The target is the CENP-V/GFA domain-containing protein from a Rhodospirillaceae bacterium, and the binder is a nanobody, with residues counted sequentially along each chain.

Target sequence: MTDSRTGRCQCKAVDYEFTGLPRTVHACHCSECQKRSGSAFGLTMVVGKDSFVLNGKLTTYVRVSDSGQRVTAYFCPMCGSPIYGELERFPDIVAIRPGTLDDTSWFKPERHIWTSSAQNWFEFPEGCEGLPKGRW

Starting nanobody, the first parent sequence: EVQLQESGGGLVQAGGSLRLSCAASGSISSHGSMGWYRQAPGKQREVVAVIYAPDYTLYVDSVKGRFTISRDNAKNTVYLQMNSLKPEDTAVYYCNVVVYYDPFGFEWGKGTLVTVSS

Predicted starting complex, target first:
């Protein structure tokens, strides 16, 4: 039996499932992730695209990153919950917003990125690597 | 560029043990995830175990209690200790590592064959 994780938006109109384990989990402190999440940082859980199945209607916002690639954010048009994103240079993965998972007790971020943009009050956990900037 | 060297595969009888190793060189994250995946004939590649920084590990249910993932950061090497092997564990095993400064980028090894005979 393959491990399965489920998630949904706040209004439950959109739900998803992925199988297996995330490849990585990180906290991104860049200004775009702050705005996208409406929070001090955005949590990102990276899973293989072939393991991810979504039901429901989403709308999108597309931007160009500092490195020049297209980044597409998918969110629920009814409640606004951000669900996942896709990065043009990494077509084999999806970037889930793991706060939308039904069970949030089993994962934690392994690293913090774009820490140079972090809000001044935030204290980084001991043992977590912090990267001032990224290249994506 | 990241280069991955897998070793430790082979033929083993059911109930036996093998230890896989994957040495990574180049631009890898010393604090990022490293993982083991496997692909049996005619099936999609599936994750087996992942070690996240610094020492947090997750396993798929089919291997819990039998397999242990570990790593040696000084050697940039990830290990998979496989005990109580079953014929259904037969597959090509691949290591996977996060590319340094690029948490969306992953590099795959070439794979090592594990055959478990009944």
């Amino acid at each position: 039996m393959t491990d399965s994780r489920t998630g949904r938006c706040q209004c439950k109109a959109v739900d998803y499932e992925f199988t297996g384990l995330p490849r990585t989990v990180h906290a991104c402190h860049c200004s775009e992730c702050q705005k996208r999440s409406g929070s001090a940082f955005g949590l990102t859980m990276v899973v293989g695209k072939d393991s991810f199945v979504l039901n429901g209607k989403l709308t999108t916002y597309v931007r160009v990153s500092d490195s020049g690639q297209r980044v597409t954010a998918y969110f629920c048009p009814m409640c606004g919950s951000p669900i996942y994103g896709e990065l043009e240079r990494f077509p084999d993965i999806v970037a889930i917003r793991p706060g939308t998972l039904d069970d949030t007790s089993w994962f934690k971020p392994e690293r913090h990125i774009w820490t140079s943009s972090a809000q001044n009050w935030f204290e980084f956990p001991e043992g977590c690597e912090g990267l001032p900037k990224g290249r994506w | 560029e990241v280069q991955l060297q897998e070793s430790g595969g082979g033929l083993v009888q059911a109930g036996g043990s093998l230890r896989l190793s994957c040495a990574a060189s180049g631009s890898i994250s010393s604090h990022g995830s490293m993982g083991w995946y496997r692909q049996a004939p005619g099936k999609q590649r599936e994750v087996v175990a992942v070690i996240y920084a610094p020492d947090y590990t997750l396993y798929v249910d089919s291997v819990k209690g039998r397999f242990t993932i570990s790593r040696d950061n000084a050697k940039n090497t990830v290990y998979l200790q496989m005990n109580s092997l079953k014929p259904e564990d037969t597959a090509v095993y691949y290591c996977n590592v996060v590319v340094y400064y690029d948490p969306f980028g992953f590099e795959w090894g070439k794979g090592t064959l594990v055959t478990v005979s009944s």

Every structure and every verdict on binding here is computed, and nothing has been measured.

## Mutant 1: His31Ile and Tyr56Arg

What happens when CDR1 gives up a histidine and CDR2 trades a tyrosine for a positive charge? With His31Ile and Tyr56Arg together, the modelled interface deteriorates sharply, and the parent sequence stays as it is. In the parent, His31 lies against the target's Glu129, while Tyr56 packs on the target's Lys108 and its side chain hydrogen-bonds to the backbone of Trp106. The mutant cannot be placed on the target with any certainty, so its new contacts are unknown. Losing the aromatic ring at 56 may contribute, but the two substitutions are not separated.

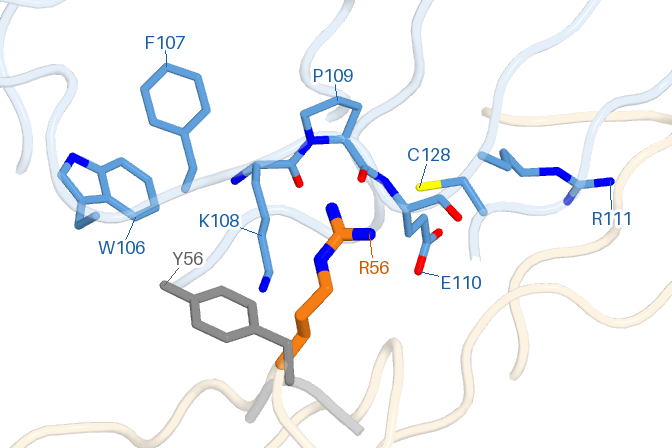
Tyr56Arg near the target's Trp106 and Lys108 (blue), with the old side chain in gray and the new one in orange, laid onto the earlier design's pose. These views use one predicted model apiece and draw its polar contacts as dashes; some don't hold up in repeat predictions, and the text doesn't count them.

## Mutant 2: Ala53Leu and Asp102Asn

Can a larger side chain in CDR2 and a neutral one in CDR3 find more to touch? With Ala53Leu and Asp102Asn, the modelled interface improves, and both substitutions join the parent sequence. Position 53 keeps its backbone hydrogen bond to the target's Glu110, and Leu53 now also packs on Glu110 and Glu129. Position 102 moves its contact from the target's Phe90 to Trp136. Nearby, Tyr100 gains a hydrogen bond to Glu129, though His31 lets go of that residue. Leucine's greater size probably helps, but the pair shares the credit.

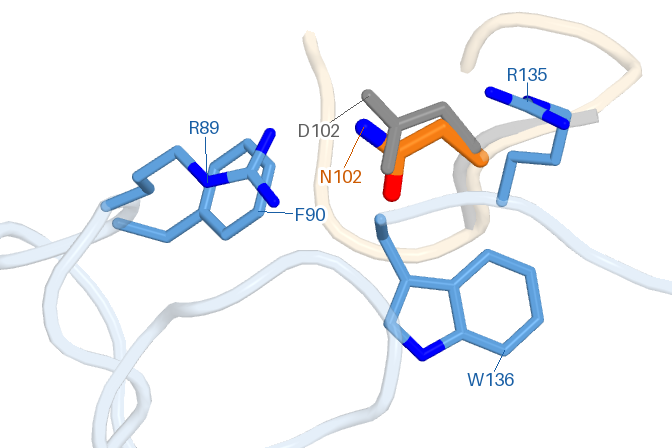
Asp102Asn beside the target's Phe90 and Trp136.

## Mutant 3: Pro54His and Leu58Ile

Does it matter which branched, greasy side chain sits at 58, if His54 arrives alongside? In the mutant carrying Pro54His and Leu58Ile, the modelled interface deteriorates sharply, so neither is kept. Yet the listed contacts look healthy. In CDR2, His54 packs on the target's Gly127, which Pro54 only grazed, and Ile58 still touches Leu21 and Trp106 as Leu58 did. The one loss is framework Val60's contact with Leu21. That seems too little to explain so large a drop, and the cause stays open.

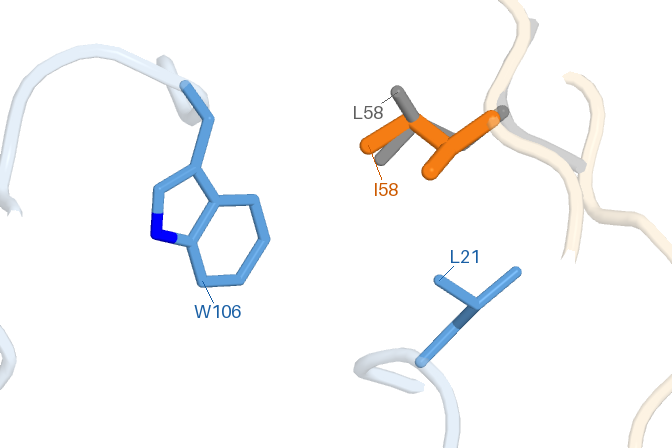
Leu58Ile against the target's Leu21 and Trp106.

## Mutant 4: Val98Asn and Gly105Tyr

What if CDR3 becomes more polar at one end and more aromatic at the other? Val98Asn and Gly105Tyr together improve the modelled interface, and both enter the parent sequence. Val98 packed on the target's Arg23 and Thr24; Asn98 keeps Thr24 and adds a hydrogen bond to Arg111. Gly105 hardly met the target's Phe90, whereas Tyr105 packs on it. There is a price, since Tyr100 loses its hydrogen bonds to Arg111 and Glu129. A plausible reading is that a polar side chain suits Arg111 and an aromatic one suits Phe90.

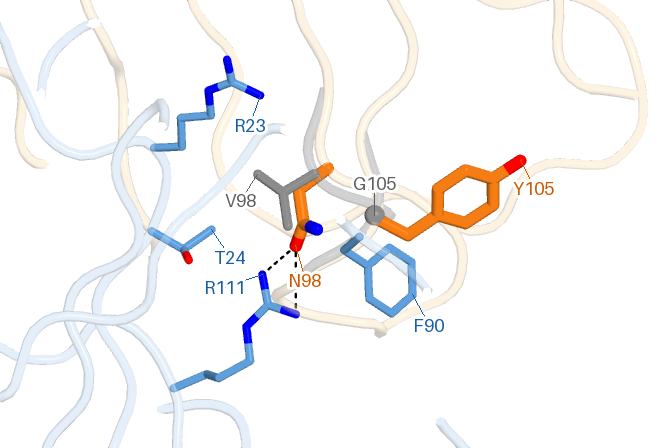
Val98Asn and Gly105Tyr near the target's Thr24, Arg111 and Phe90.

## Mutant 5: Asn96Val and Asn98Glu

If Asn98 can reach the target's Arg111, would a full negative charge do better? With Asn96Val and Asn98Glu, the modelled interface is essentially unchanged, and the parent sequence stands. Glu98 does form a salt bridge with Arg111, replacing the hydrogen bond, but the packing on Thr24 goes. Elsewhere, Leu53 loses its backbone hydrogen bond to Glu110. In CDR3, Asn96 only brushed the target's Arg23, and Val96 has no steady contact. Perhaps the gain in charge pairing is offset by these losses.

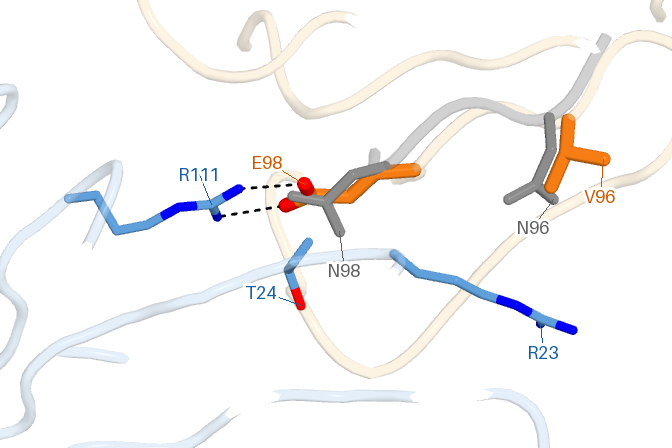
Asn96Val and Asn98Glu near the target's Arg23, Thr24 and Arg111.

## Mutant 6: Leu53Tyr and Phe104Ser

How much does the binder depend on the phenylalanine in the middle of CDR3? When Phe104Ser is combined with Leu53Tyr, the modelled interface deteriorates sharply, and neither is kept. Phe104 packs on the target's His26, Val46, Leu87, Phe90, Ile93 and Trp136. Ser104 has only a hydrogen bond to Asp92, and the whole binder shifts. Tyr53 packs on Glu129 but loses the backbone bond to Glu110. Serine is small and polar, so it probably cannot fill a largely greasy pocket, though Leu53Tyr may add to the damage.

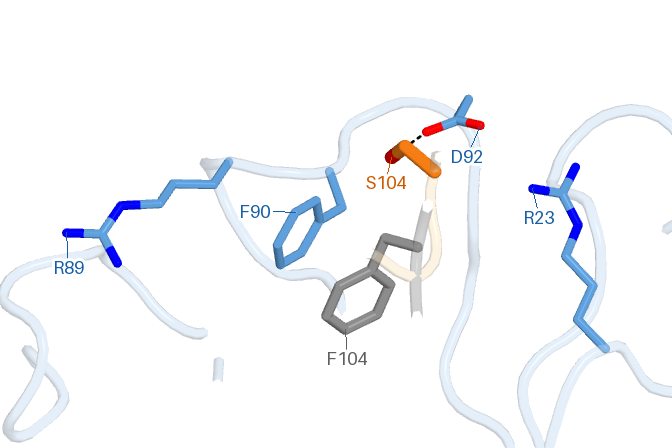
Phe104Ser near the target's Phe90 and Asp92, with the old binder laid onto the new pose.

## Mutant 7: Tyr56Glu and Tyr59Leu

Since the target's Lys108 is positive, should residue 56 be negative? Tried as Tyr56Glu with Tyr59Leu, the idea fares badly: the modelled interface deteriorates sharply, and the parent sequence is retained. Tyr56 packs on Lys108, while its CDR2 neighbour Tyr59 just skims Asp3 and Leu21 of the target. No reliable placement emerges for the mutant, so nobody can say whether Glu56 ever meets the lysine. The opposite charge evidently does not rescue the pair, and the lost aromatic ring is again a possible reason.

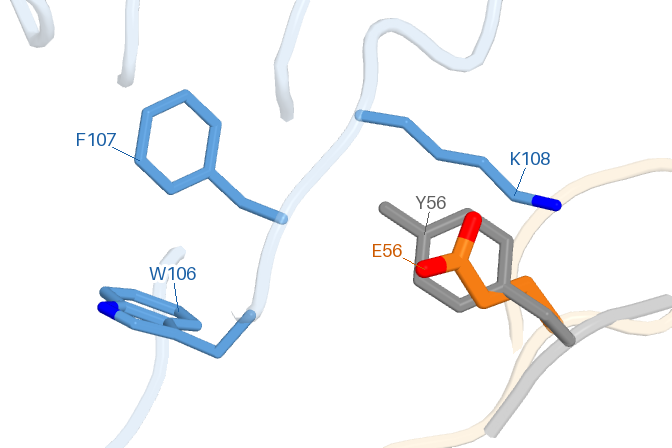
Tyr56Glu near the target's Trp106 and Lys108, laid onto the earlier design's pose.

## Mutant 8: Tyr52Glu and Asn98Gln

What does Tyr52 in CDR2 contribute, and can Asn98 grow slightly longer? With Tyr52Glu and Asn98Gln, the modelled interface deteriorates sharply, and both are dropped. The side chain of Tyr52 hydrogen-bonds to the backbone of the target's Pro22 and packs on Pro22 and Glu110; Asn98 holds Thr24 and Arg111. The mutant's position on the target is too uncertain to read contacts from. Glutamate has no ring to lay on Pro22, which may matter, but Asn98Gln cannot be cleared of blame.

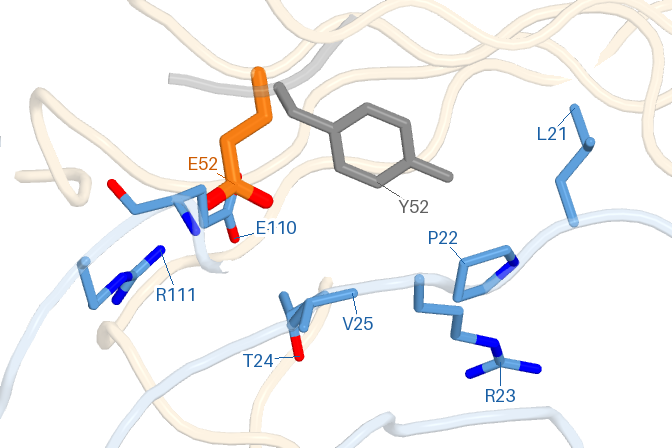
Tyr52Glu near the target's Pro22 and Glu110, laid onto the earlier design's pose.

## Mutant 9: Leu53Val, Asn96Ala and Phe104Tyr

Would one extra hydroxyl be welcome in the pocket around Phe104? In the mutant with Phe104Tyr, Leu53Val and Asn96Ala, the modelled interface deteriorates plainly, and the parent sequence holds. Tyr104 gains a hydrogen bond to the target's His26 and keeps most of the packing, but loses Ile93. Val53 preserves the backbone bond to Glu110, and Ala96 has no steady contact. Tyr100 even gains contacts with Arg111 and Leu131. Tyrosine's added polarity may suit the pocket poorly, but three substitutions leave that unproven.

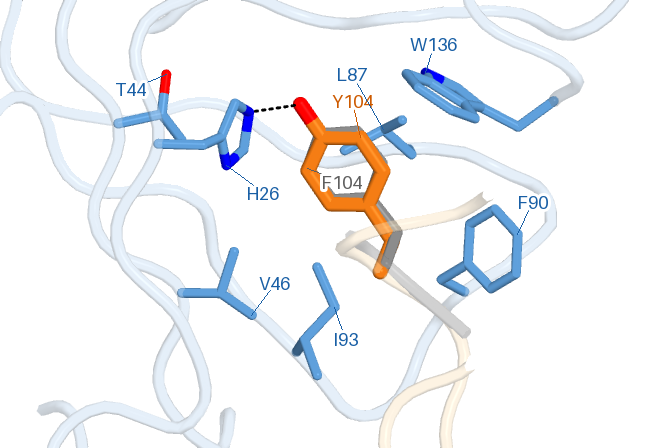
Phe104Tyr among the target's His26, Phe90, Ile93 and Trp136.

## Mutant 10: Ser33Met and Tyr52Gln

Can glutamine stand in for Tyr52 while CDR1 takes on a bulky methionine? With Ser33Met and Tyr52Gln, the modelled interface deteriorates sharply, so nothing is carried forward. Ser33's side chain hydrogen-bonds to the backbone of the target's Arg23; Met33 merely packs on Pro22 and Arg23. Gln52 still packs on Glu110, but its hydrogen bond goes to the backbone of Lys108 and its hold on Pro22 disappears. New hydrogen bonds from Ser29, Ser30 and His31 do not compensate. Methionine cannot replace serine's hydrogen bond, a likely part of the problem.

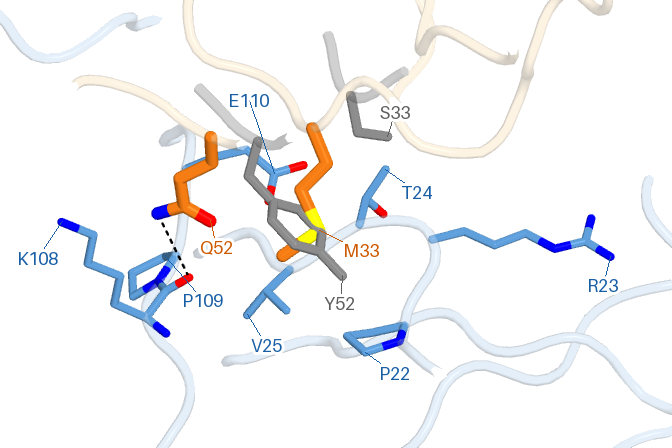
Ser33Met and Tyr52Gln near the target's Pro22, Arg23, Lys108 and Glu110.

## Mutant 11: Ser33Met and Tyr52Val

And if position 52 is greasy instead, with the same methionine beside it? Ser33Met with Tyr52Val also makes the modelled interface deteriorate sharply, and the parent sequence remains. Met33 packs on the target's Arg23 without the serine's hydrogen bond. Val52 touches Glu110 but has neither the packing nor the hydrogen bond at Pro22. Tyr56 also loses Lys108, and Leu58 loses Trp106. Valine is smaller than tyrosine and has no hydroxyl, which fits the loss at Pro22, although Ser33Met is present in both mutants.

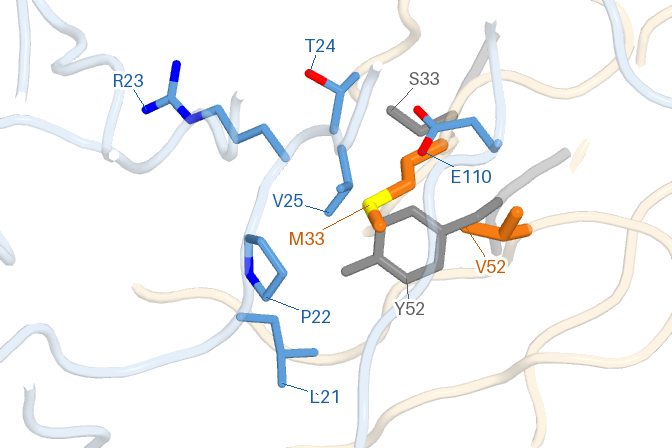
Ser33Met and Tyr52Val near the target's Pro22, Arg23 and Glu110.

## Mutant 12: Leu53Phe and Pro103Gly

Does a bigger side chain at 53 pay off again, now that CDR3 loses a proline? With Leu53Phe and Pro103Gly, the modelled interface deteriorates sharply, and neither is adopted. Phe53 looks productive, packing on the target's Glu110, Arg111 and Glu129 and keeping the backbone bond to Glu110. Pro103, however, packs on His26 and Trp136 and has a backbone hydrogen bond to Thr24, whereas Gly103 only grazes Arg135. Asn98 also loses Arg111. Glycine has no side chain to pack, so Pro103Gly is the likelier culprit, not a proven one.

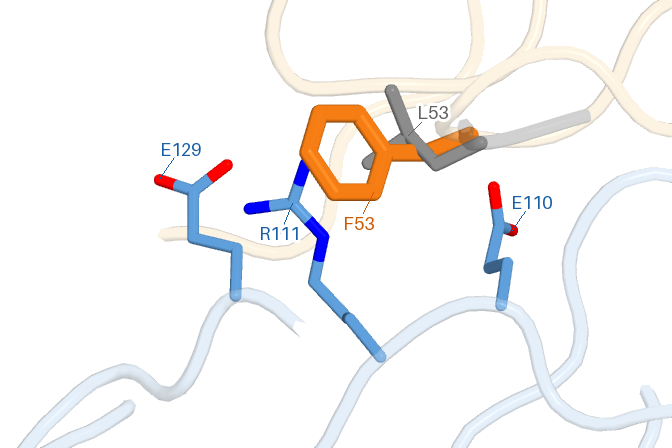
Leu53Phe near the target's Glu110, Arg111 and Glu129.

## Mutant 13: Tyr56Leu and Phe104Trp

Could a still larger aromatic fill the pocket better, with leucine at 56? Tyr56Leu and Phe104Trp together make the modelled interface deteriorate sharply, and the parent sequence stays put. Trp104 keeps the target's His26, Val46, Leu87, Phe90 and Ile93 but loses Trp136, which Asn102 also releases. Leu56 scarcely meets Lys108. Tryptophan may simply be too large for this pocket, while the loss at 56 remains a second suspect.

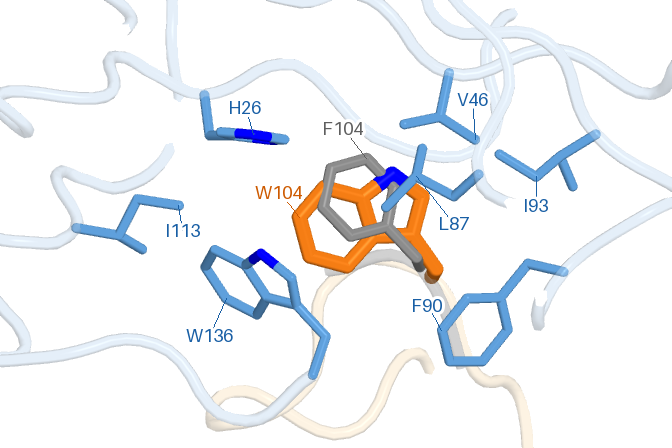
Phe104Trp among the target's His26, Phe90, Ile93 and Trp136.

## Mutant 14: Met34Ala and Asn98Pro

What if the side chain facing the target's Arg111 can no longer hydrogen-bond? With Met34Ala and Asn98Pro, the modelled interface deteriorates sharply, and both are discarded. Pro98 loses the bond to Arg111 and only skims Thr24. Met34, in CDR1, has no steady target contact before or after its change. Proline's lack of a polar side chain plausibly explains the lost bond, but a contact list cannot rule out an indirect effect of Met34Ala.

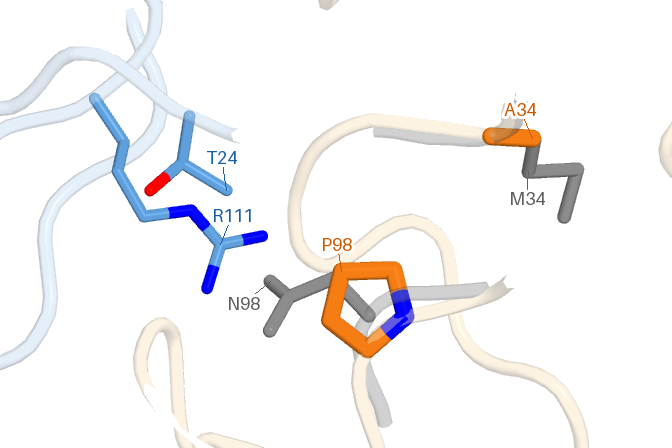
Met34Ala and Asn98Pro near the target's Thr24 and Arg111.

## Mutant 15: Ser30Arg, Pro54Gly and Val99Ser

Can residues that hardly meet the target still matter? With Ser30Arg, Pro54Gly and Val99Ser, the modelled interface improves, and all three join the parent sequence. In CDR1, Arg30 barely reaches the target's Glu129; in CDR2, Gly54 gives up a faint contact with Gly127. In CDR3, Ser99 gains a hydrogen bond to Arg111 through its backbone. Tyr100 regains hydrogen bonds to Arg111 and Glu129, and Leu53 now packs on Arg111, though Tyr101 loses Leu131. The renewed polar contacts may explain the gain, without showing which substitution brings it.

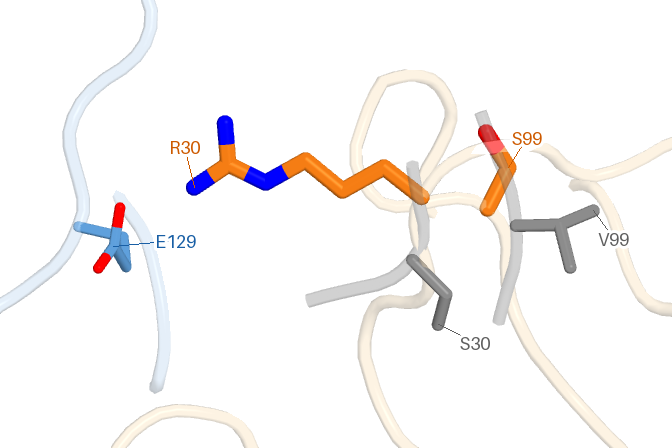
Ser30Arg and Val99Ser, with the target's Glu129 drawn.

## Mutant 16: Ser33Thr, Leu53Asn and Asn98Pro

Do extra hydrogen bonds to the target's Glu110 make up for losing one to Arg111? In the mutant with Ser33Thr, Leu53Asn and Asn98Pro, the modelled interface deteriorates sharply, and the parent sequence is unchanged. Thr33 bonds to Glu110 through both backbone and side chain but gives up Arg23. Asn53's side chain bonds to Glu110's backbone, yet the packing on Arg111 and Glu129 goes. Pro98 touches Thr24 and misses Arg111, and Tyr100 loses its bond to Glu129. Proline cannot supply Asn98's polar side chain, a plausible part of the decline.

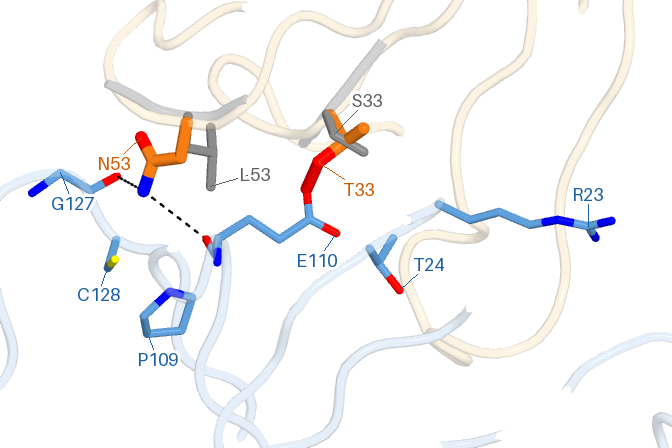
Ser33Thr and Leu53Asn near the target's Arg23 and Glu110, with the old binder laid onto the new pose.

## What this target wants from a binder

The best design overall is the parent sequence as mutant 15 leaves it, predicted to be far better than the start. It carries Ser30Arg, Ala53Leu, Pro54Gly, Val98Asn, Val99Ser, Asp102Asn and Gly105Tyr.

Final nanobody: EVQLQESGGGLVQAGGSLRLSCAASGSISRHGSMGWYRQAPGKQREVVAVIYLGDYTLYVDSVKGRFTISRDNAKNTVYLQMNSLKPEDTAVYYCNVNSYYNPFYFEWGKGTLVTVSS

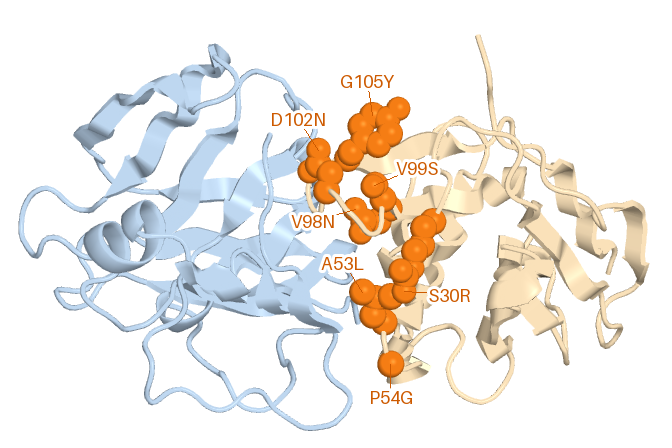
The whole final complex, target in pale blue and binder in pale orange, with the side chains that differ from the start as orange spheres.

What do the predictions favor? At 104, a phenylalanine for the pocket lined by the target's His26, Val46, Leu87, Phe90, Ile93 and Trp136: serine, tyrosine and tryptophan all appear in weaker mutants. Beside it, they favor Pro103 on His26 and Trp136, and an aromatic Tyr105 on Phe90.

In CDR2, they favor tyrosine at 52, over Pro22, and at 56, over Lys108. No replacement tried at either, charged, polar or greasy, comes with an improvement. Leucine serves well at 53, and its rivals there all arrive in weaker mutants.

Toward Arg111, position 98 wants a polar side chain. Asparagine works, glutamate about matches it, and proline is best avoided. In CDR1, Ser33, which bonds to Arg23's backbone, is best left alone.

Nearly all of this keeps some doubt, because every mutant changes at least two residues at once. The safest reading is to protect the aromatic and hydrogen-bonding contacts already in place, and to test single substitutions before blaming or crediting any one of them.